Interviewer: The target is a bacterial DUF1874 domain-containing protein: MQPISTTPASLPIGIFNGTVVTTDGLYRVQQISVEAARALVSNQAITSAVGHQAAAHLISEILGVFVAENRIQFIQQPGQLAIAIKLNIRPPEGAVLSKEEMLSIGYTLRLIERLE

The starting design is a 91-residue minibinder: GRLLVRVTVTDEDGTPVPAKIVPYDYDDDDYDDYEFEIEIDGVEQETSSIDLFNIDLDDLEPGETREYTFVLIYDGDNPLTVTISIINEAQ

Modelled complex:
Amino acid sequence: MQPISTTPASLPIGIFNGTVVTTDGLYRVQQISVEAARALVSNQAITSAVGHQAAAHLISEILGVFVAENRIQFIQQPGQLAIAIKLNIRPPEGAVLSKEEMLSIGYTLRLIERLE
Amino acid sequence: GRLLVRVTVTDEDGTPVPAKIVPYDYDDDDYDDYEFEIEIDGVEQETSSIDLFNIDLDDLEPGETREYTFVLIYDGDNPLTVTISIINEAQ
């Protein structure tokens, strides 16, 4: 495990459901554990760009902090961290999943650091 | 390992455009209204309303490079090409 560099002070960690950003830039991306992700979000402000309530609820359970449903354009800034959560299965449109059902959906956590 | 990822966005003339495309959650109706084209290794993939999140980052060998190209067509706007170039850094 490599040490996670501190970001510039005051930039919140972006939280989104996916794997890719569409803003020109250079990024470093690495898979991280749930424990590492939880440590990051417990020590720094976050900003949600998770646009679906069921996904936001699941991600809140995964990260151990409240992640609001927030349909915004997330534009990662140089030096800002983001955590991307890639769900292995796209939940059916309009689905309301139980906690057990959500936890059975596998996922991958990636830390994204914008370098340029 | 760690991936180094460069994202570029160009217009139909190949001119860099600092376009910002909001990847709403894949259940979002706005997201479903756009057509996307994906090429992997020069092979066009079948497009649907949403697979921007379906880039495979898990199976790159150390030093391997990979490139994804998306063509995004917005509501009446000129198409944009998003290129994502990935290299798995040496450990």

Where do they meet?

Designer: The binder's first strand pairs with the target's strand from Gly25 to Val29, while acidic binder residues reach target Arg28, Arg90 and Arg110. These structures and the binding effects that follow, however plausible, are computed rather than measured.

Interviewer: The first candidate is L3W+N88R. Binder Leu3 makes a backbone hydrogen bond with target Val29, and Asn88 has no lasting contact. What happens?

Designer: It is a far poorer predicted binder, with no reliable pose. The contacts don't reveal why, so the starting design remains the current lead.

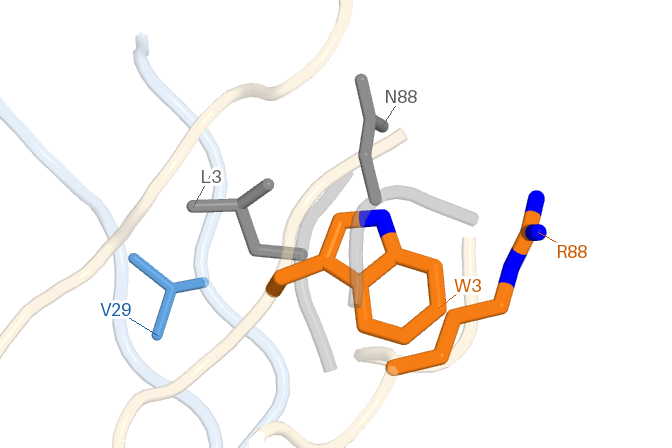
L3W+N88R near target Val29, with old side chains gray, new ones orange and target residues blue. The close-ups each come from a single predicted structure, whose polar contacts are dashed; some don't hold up in repeat predictions, and the text doesn't count them.

Interviewer: In Y24W+I50L+E89Q, binder Tyr24 grazes target Arg71, Ile50 has no steady partner, and Glu89 forms a salt bridge with target Arg28.

Designer: The modelled interface deteriorates sharply, and the binder shifts. Trp24 rests against target Arg71 and Ile72, but neutral Gln89 hardly reaches Arg28. Losing that charge pair may outweigh the added packing.

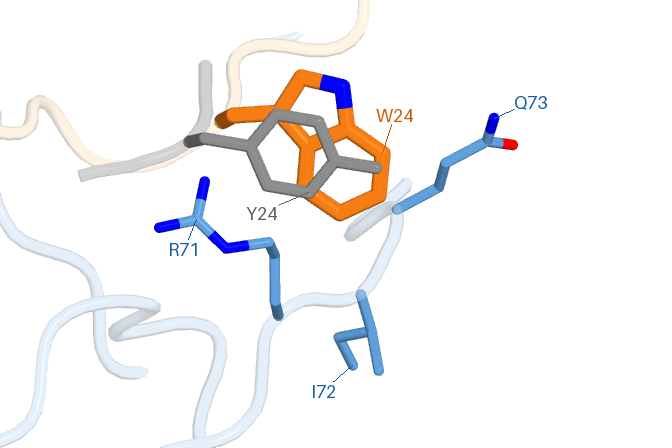
Y24W with target Arg71, Ile72 and Gln73.

Interviewer: What about G1R+V5A? Binder Gly1 brushes target Val29 and Gln30, while Val5 pairs with Tyr27's backbone and packs against Val29.

Designer: That is predicted to be very damaging, and no trustworthy pose emerges. Alanine offers less nonpolar surface and favors strands less than valine, which could loosen the pairing.

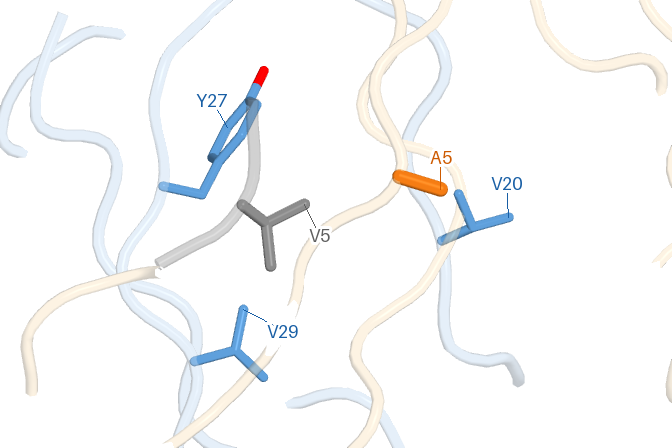
V5A with target Val20, Tyr27 and Val29.

Interviewer: Next is V9N+Y26D+E89R. Binder Val9 skims target Asp24, Tyr26 has a backbone hydrogen bond to target Arg90, and Glu89 pairs with Arg28.

Designer: It scores far below the current lead, with its placement uncertain. Arg89 would put a positive charge opposite the target's arginine, one plausible cause among the three mutations.

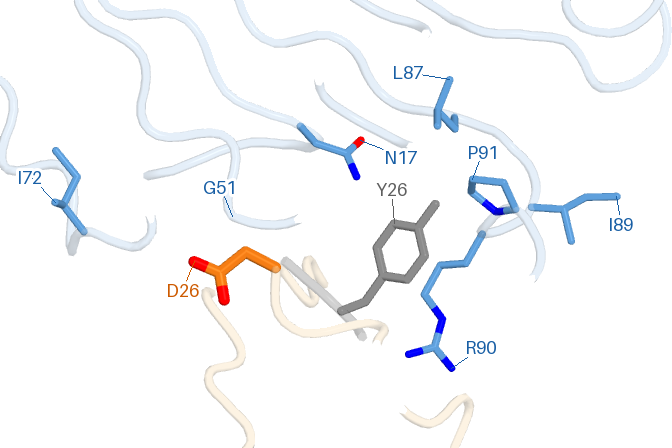
Y26D with target Asn17, Ile89, Arg90 and Pro91.

Interviewer: And A19I+D58E? Binder Ala19 lightly touches target Thr23, and Asp58 makes a salt bridge with target Arg110.

Designer: The pair is predicted to weaken binding greatly, leaving no dependable pose. Glutamate keeps the charge, so its extra length or isoleucine's branching might be responsible.

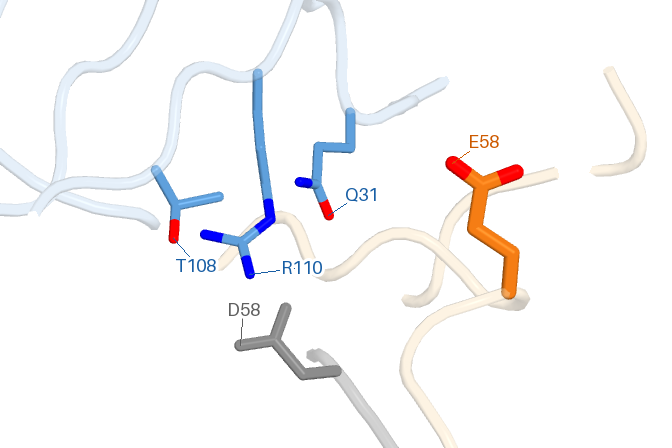
D58E with target Gln31, Thr108 and Arg110.

Interviewer: G1D+T8L+P18K changes glancing contacts: binder Gly1 with target Val29 and Gln30, and binder Thr8 and Pro18 with target Asp24.

Designer: This is a much poorer predicted binder, without a settled pose. Such faint contacts don't explain it, though replacing glycine or proline can alter a loop's shape.

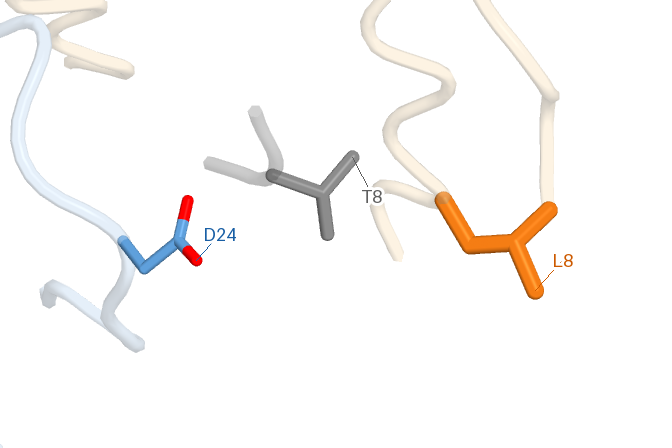
T8L with target Asp24.

Interviewer: In D25T+D58H, binder Asp25 hydrogen-bonds to target Asn17 and lies against Gly51 and His52. Asp58 has its bridge to target Arg110.

Designer: It is predicted to be tolerated, about level with the current lead, which stays. The pose moves, Thr25 only grazes target Gly51, and His58 only grazes Arg110, which binder Leu57 also lets go. Neither aspartate seems indispensable.

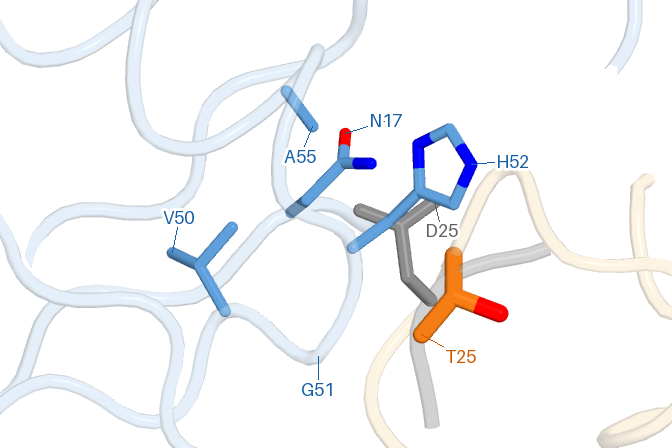
D25T with target Asn17, Gly51 and His52.

Interviewer: How does G1Y+Y26M+E89F fare? Binder Gly1 sits lightly by target Val29 and Gln30, Tyr26's backbone bonds to Arg90, and Glu89 bridges to Arg28.

Designer: The modelled interface deteriorates badly, and no clear pose remains. Phenylalanine cannot form the salt bridge. Each replacement of Glu89 so far accompanies a large drop, though never as a lone mutation.

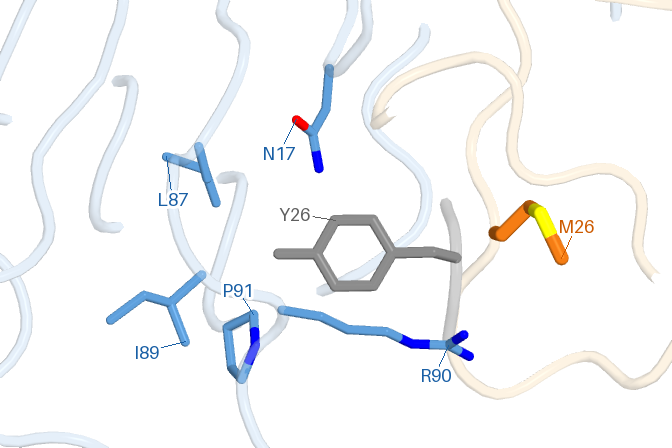
Y26M with target Asn17, Ile89, Arg90 and Pro91.

Interviewer: Take R6E+T8S+V22I. Binder Arg6 lies on target Leu26 and bridges to Glu116, Thr8 brushes Asp24, and Val22 packs against Gln73.

Designer: It scores far below the current lead and cannot be placed reliably. Glu6 would turn attraction to target Glu116 into repulsion, the likeliest explanation.

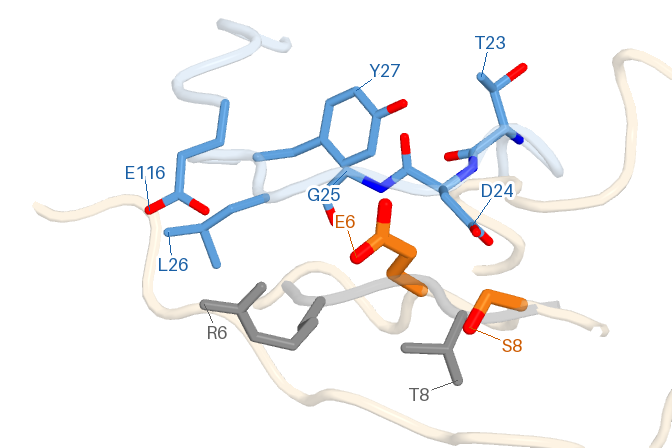
R6E+T8S with target Asp24, Leu26 and Glu116.

Interviewer: Then R2K+Y26E. Binder Arg2 rests on target Gln2, Gln30 and the like-charged Arg28, while Tyr26 bonds to Arg90 through its backbone.

Designer: The combination is predicted to be severely damaging, with the pose unresolved. A backbone bond needs no particular side chain, yet every Tyr26 replacement fares badly. Its ring may support the loop, although other mutations always come along.

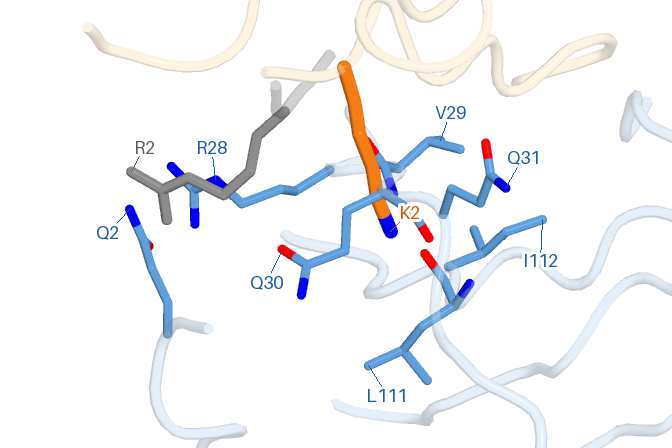
R2K with target Gln2, Arg28 and Gln30.

Interviewer: What of A19L+V22N+Y31F? Binder Ala19 skims target Thr23, Val22 leans on target Gln73, and Tyr31 has no regular partner.

Designer: This is a better predicted binder and becomes the current lead. Leu19 packs against target Thr22 and makes a backbone hydrogen bond to Gln73. Asn22 bonds to the backbone of target Ala49, while Phe31 still has no steady contact. Binder Tyr24 also settles onto target Asn17 and Gly18, although Val7 loses target Asp24 and Lys20 loses target Ile75. Leucine's reach and asparagine's amide may seat the loop better, but their shares can't be separated.

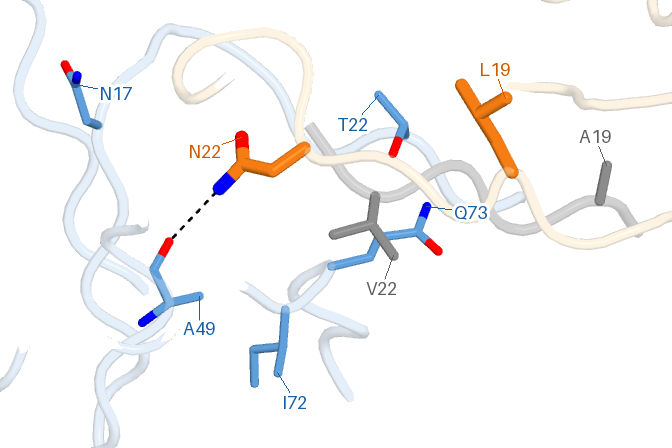
V22N+A19L with target Thr22, Ala49 and Gln73.

Interviewer: On that background comes L3W+N54D. Binder Leu3 has its backbone bond with target Val29, and Asn54 just reaches target Lys86.

Designer: The modelled interface improves, and both mutations join the current lead. Trp3 keeps the backbone bond and lays its broad ring on target Val29 and Gln30. Asp54 gains a salt bridge with Lys86, which neutral asparagine cannot make. New backbone bonds link binder Gly1 to target Gln31 and binder Ile55 to target Thr19. Added packing and charge pairing probably both help. The earlier drop with L3W may therefore reflect N88R or the different background.

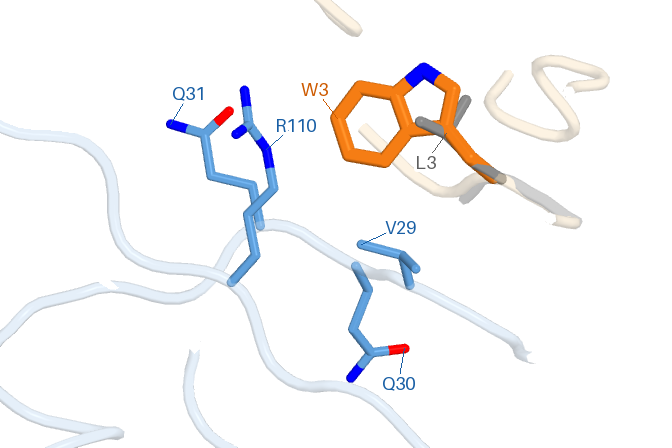
L3W with target Val29, Gln30 and Gln31.

Interviewer: In P18L+Y24N+D27E, binder Pro18 has no persistent contact, Tyr24 covers target Asn17 and Gly18, and Asp27 lies near the like-charged target Glu93.

Designer: These are predicted to weaken binding markedly, and no convincing pose appears. Asparagine probably cannot replace the ring's packing, and Glu27 keeps the unfavorable charge.

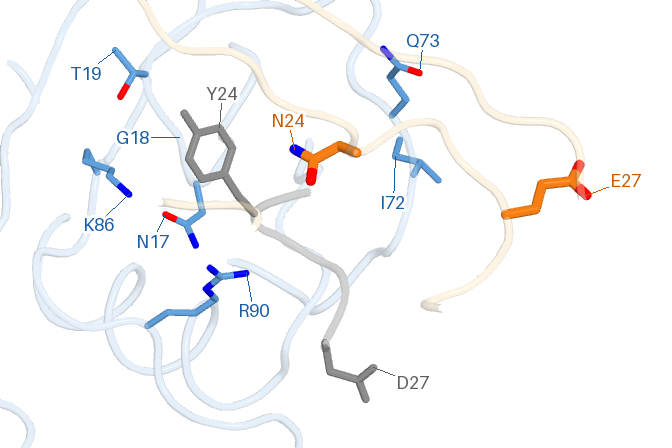
Y24N+D27E with target Asn17, Gly18 and Arg90.

Interviewer: What about T47V+R66V? Neither binder Thr47 nor Arg66 steadily touches the target.

Designer: It scores far below the current lead. Neither valine gains a contact, but the pose shifts. Binder Val7 trades target Thr22 and Tyr27 for Asp24, Val9 loses its backbone bond to Asp24, and Ile21 gains one with Thr22. The effect is presumably indirect, through the binder's fold.

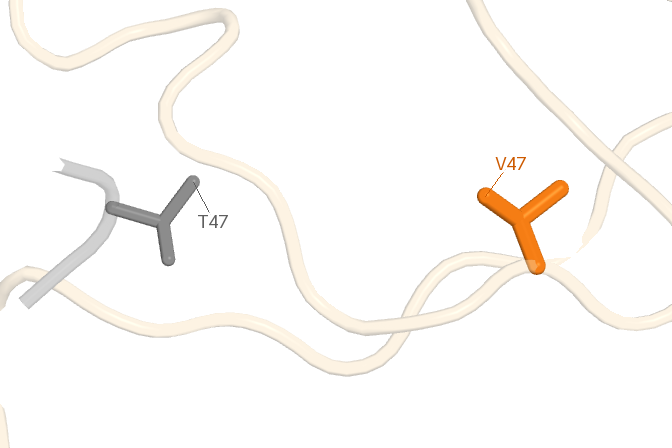
T47V, with no target residue close enough to draw.

Interviewer: Consider R2E+L57F. Binder Arg2 packs against target Gln30 and the like-charged Arg28, and Leu57 against target Thr19 and Arg110.

Designer: The pair is predicted to be tolerated, with no real gain, so it isn't kept. Glu2 forms a salt bridge with target Arg28 but leaves Gln30, and Phe57 extends its packing to target Val20 and Val29. The contacts look favorable and don't explain the unchanged result.

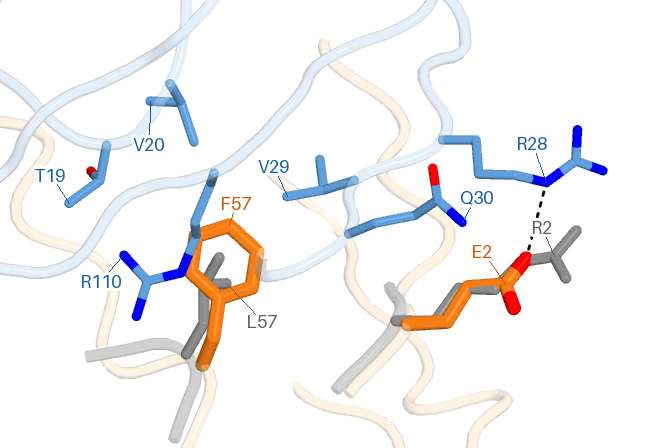
L57F+R2E with target Thr19, Val20, Arg28, Val29 and Arg110.

Interviewer: And P23A+L52V? Binder Pro23 and Leu52 both lack stable target contacts.

Designer: That is a far poorer predicted binder, with no credible pose. The contacts offer no explanation, but these residues may brace the neighboring loop positions that do touch the target.

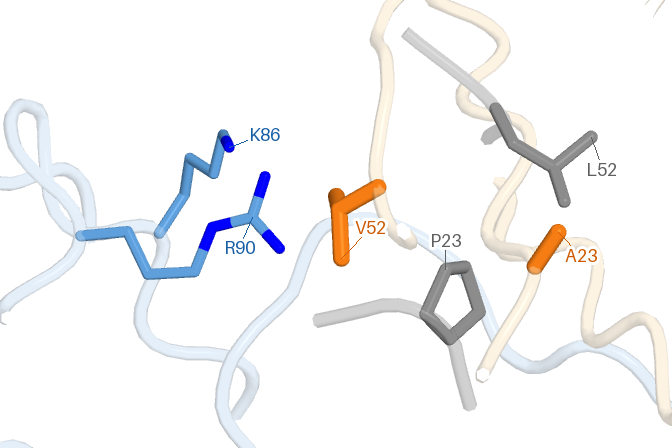
P23A+L52V with target Lys86 and Arg90.

Interviewer: In Y24S+D51Q+L57H, binder Tyr24 rests on target Asn17 and Gly18, Asp51 bridges to Arg90, and Leu57 lies against Thr19 and Arg110.

Designer: The modelled interface deteriorates steeply, and placement becomes unreliable. The mutations remove a ring, a negative charge and a nonpolar side chain, and any of those losses could matter.

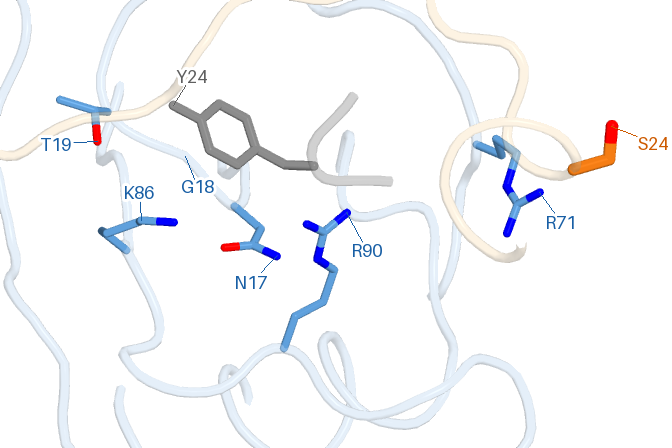
Y24S with target Asn17, Gly18 and Thr19.

Interviewer: How about W3N+V7Q+L19Q? Binder Trp3 packs on target Val29 and Gln30, and Val7 on Thr22, Thr23 and Tyr27, both also pairing through their backbones. Leu19's backbone bonds to target Gln73.

Designer: It scores below the current lead. The backbone bonds at binder positions 3 and 7 survive, but Asn3 loses the packing. Gln7 now contacts target Val21, Thr23 and Asp24, and Gln19 contacts Thr23 and Asp24. Binder Gly1 and Ile55 lose their backbone bonds, although Asp32 gains a bridge to target Arg90. Strand pairing probably holds the pose, while polar amides fit these positions less well.

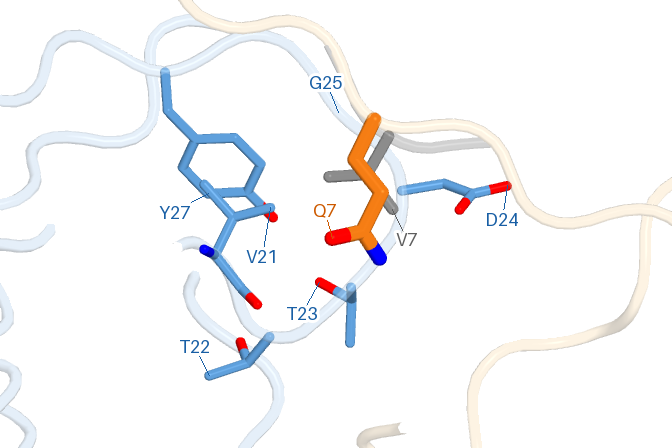
V7Q with target Val21, Thr23, Asp24 and Tyr27.

Interviewer: Which design comes out best overall?

Designer: The one carrying L3W+A19L+V22N+Y31F+N54D, a far better predicted binder than the start, with a confidently modelled interface: GRWLVRVTVTDEDGTPVPLKINPYDYDDDDFDDYEFEIEIDGVEQETSSIDLFDIDLDDLEPGETREYTFVLIYDGDNPLTVTISIINEAQ

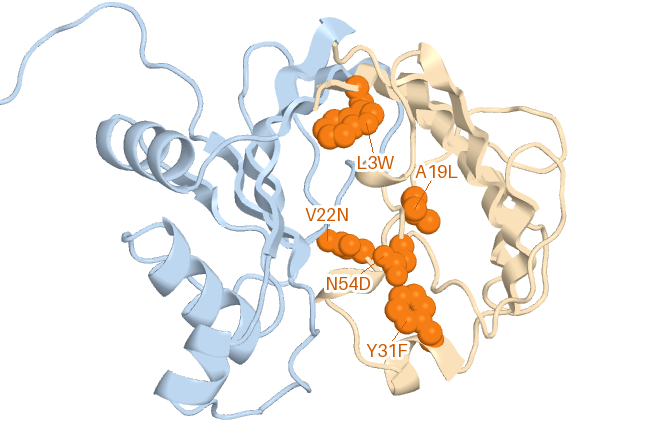
The final complex, with the target pale blue, the binder pale orange and side chains differing from the start as orange spheres.

Interviewer: What does this target want from a binder?

Designer: The predictions favor a strand pairing with target Gly25, Tyr27 and Val29, carrying tryptophan at binder position 3 and small branched nonpolar residues at 5 and 7. They favor acids at binder 51, 54 and 89, facing target Arg90, Lys86 and Arg28, and arginine at 6, facing target Glu116. In the loops, they favor Leu19 with Asn22, tyrosines at 24 and 26, and a nonpolar residue at 57. Binder Asp25 and Asp58 seem more negotiable.

They disfavor reversing matched charges, making the packing residues polar, and assuming that residues without target contacts are free to change. Every candidate combines mutations, so each single-position preference remains an inference.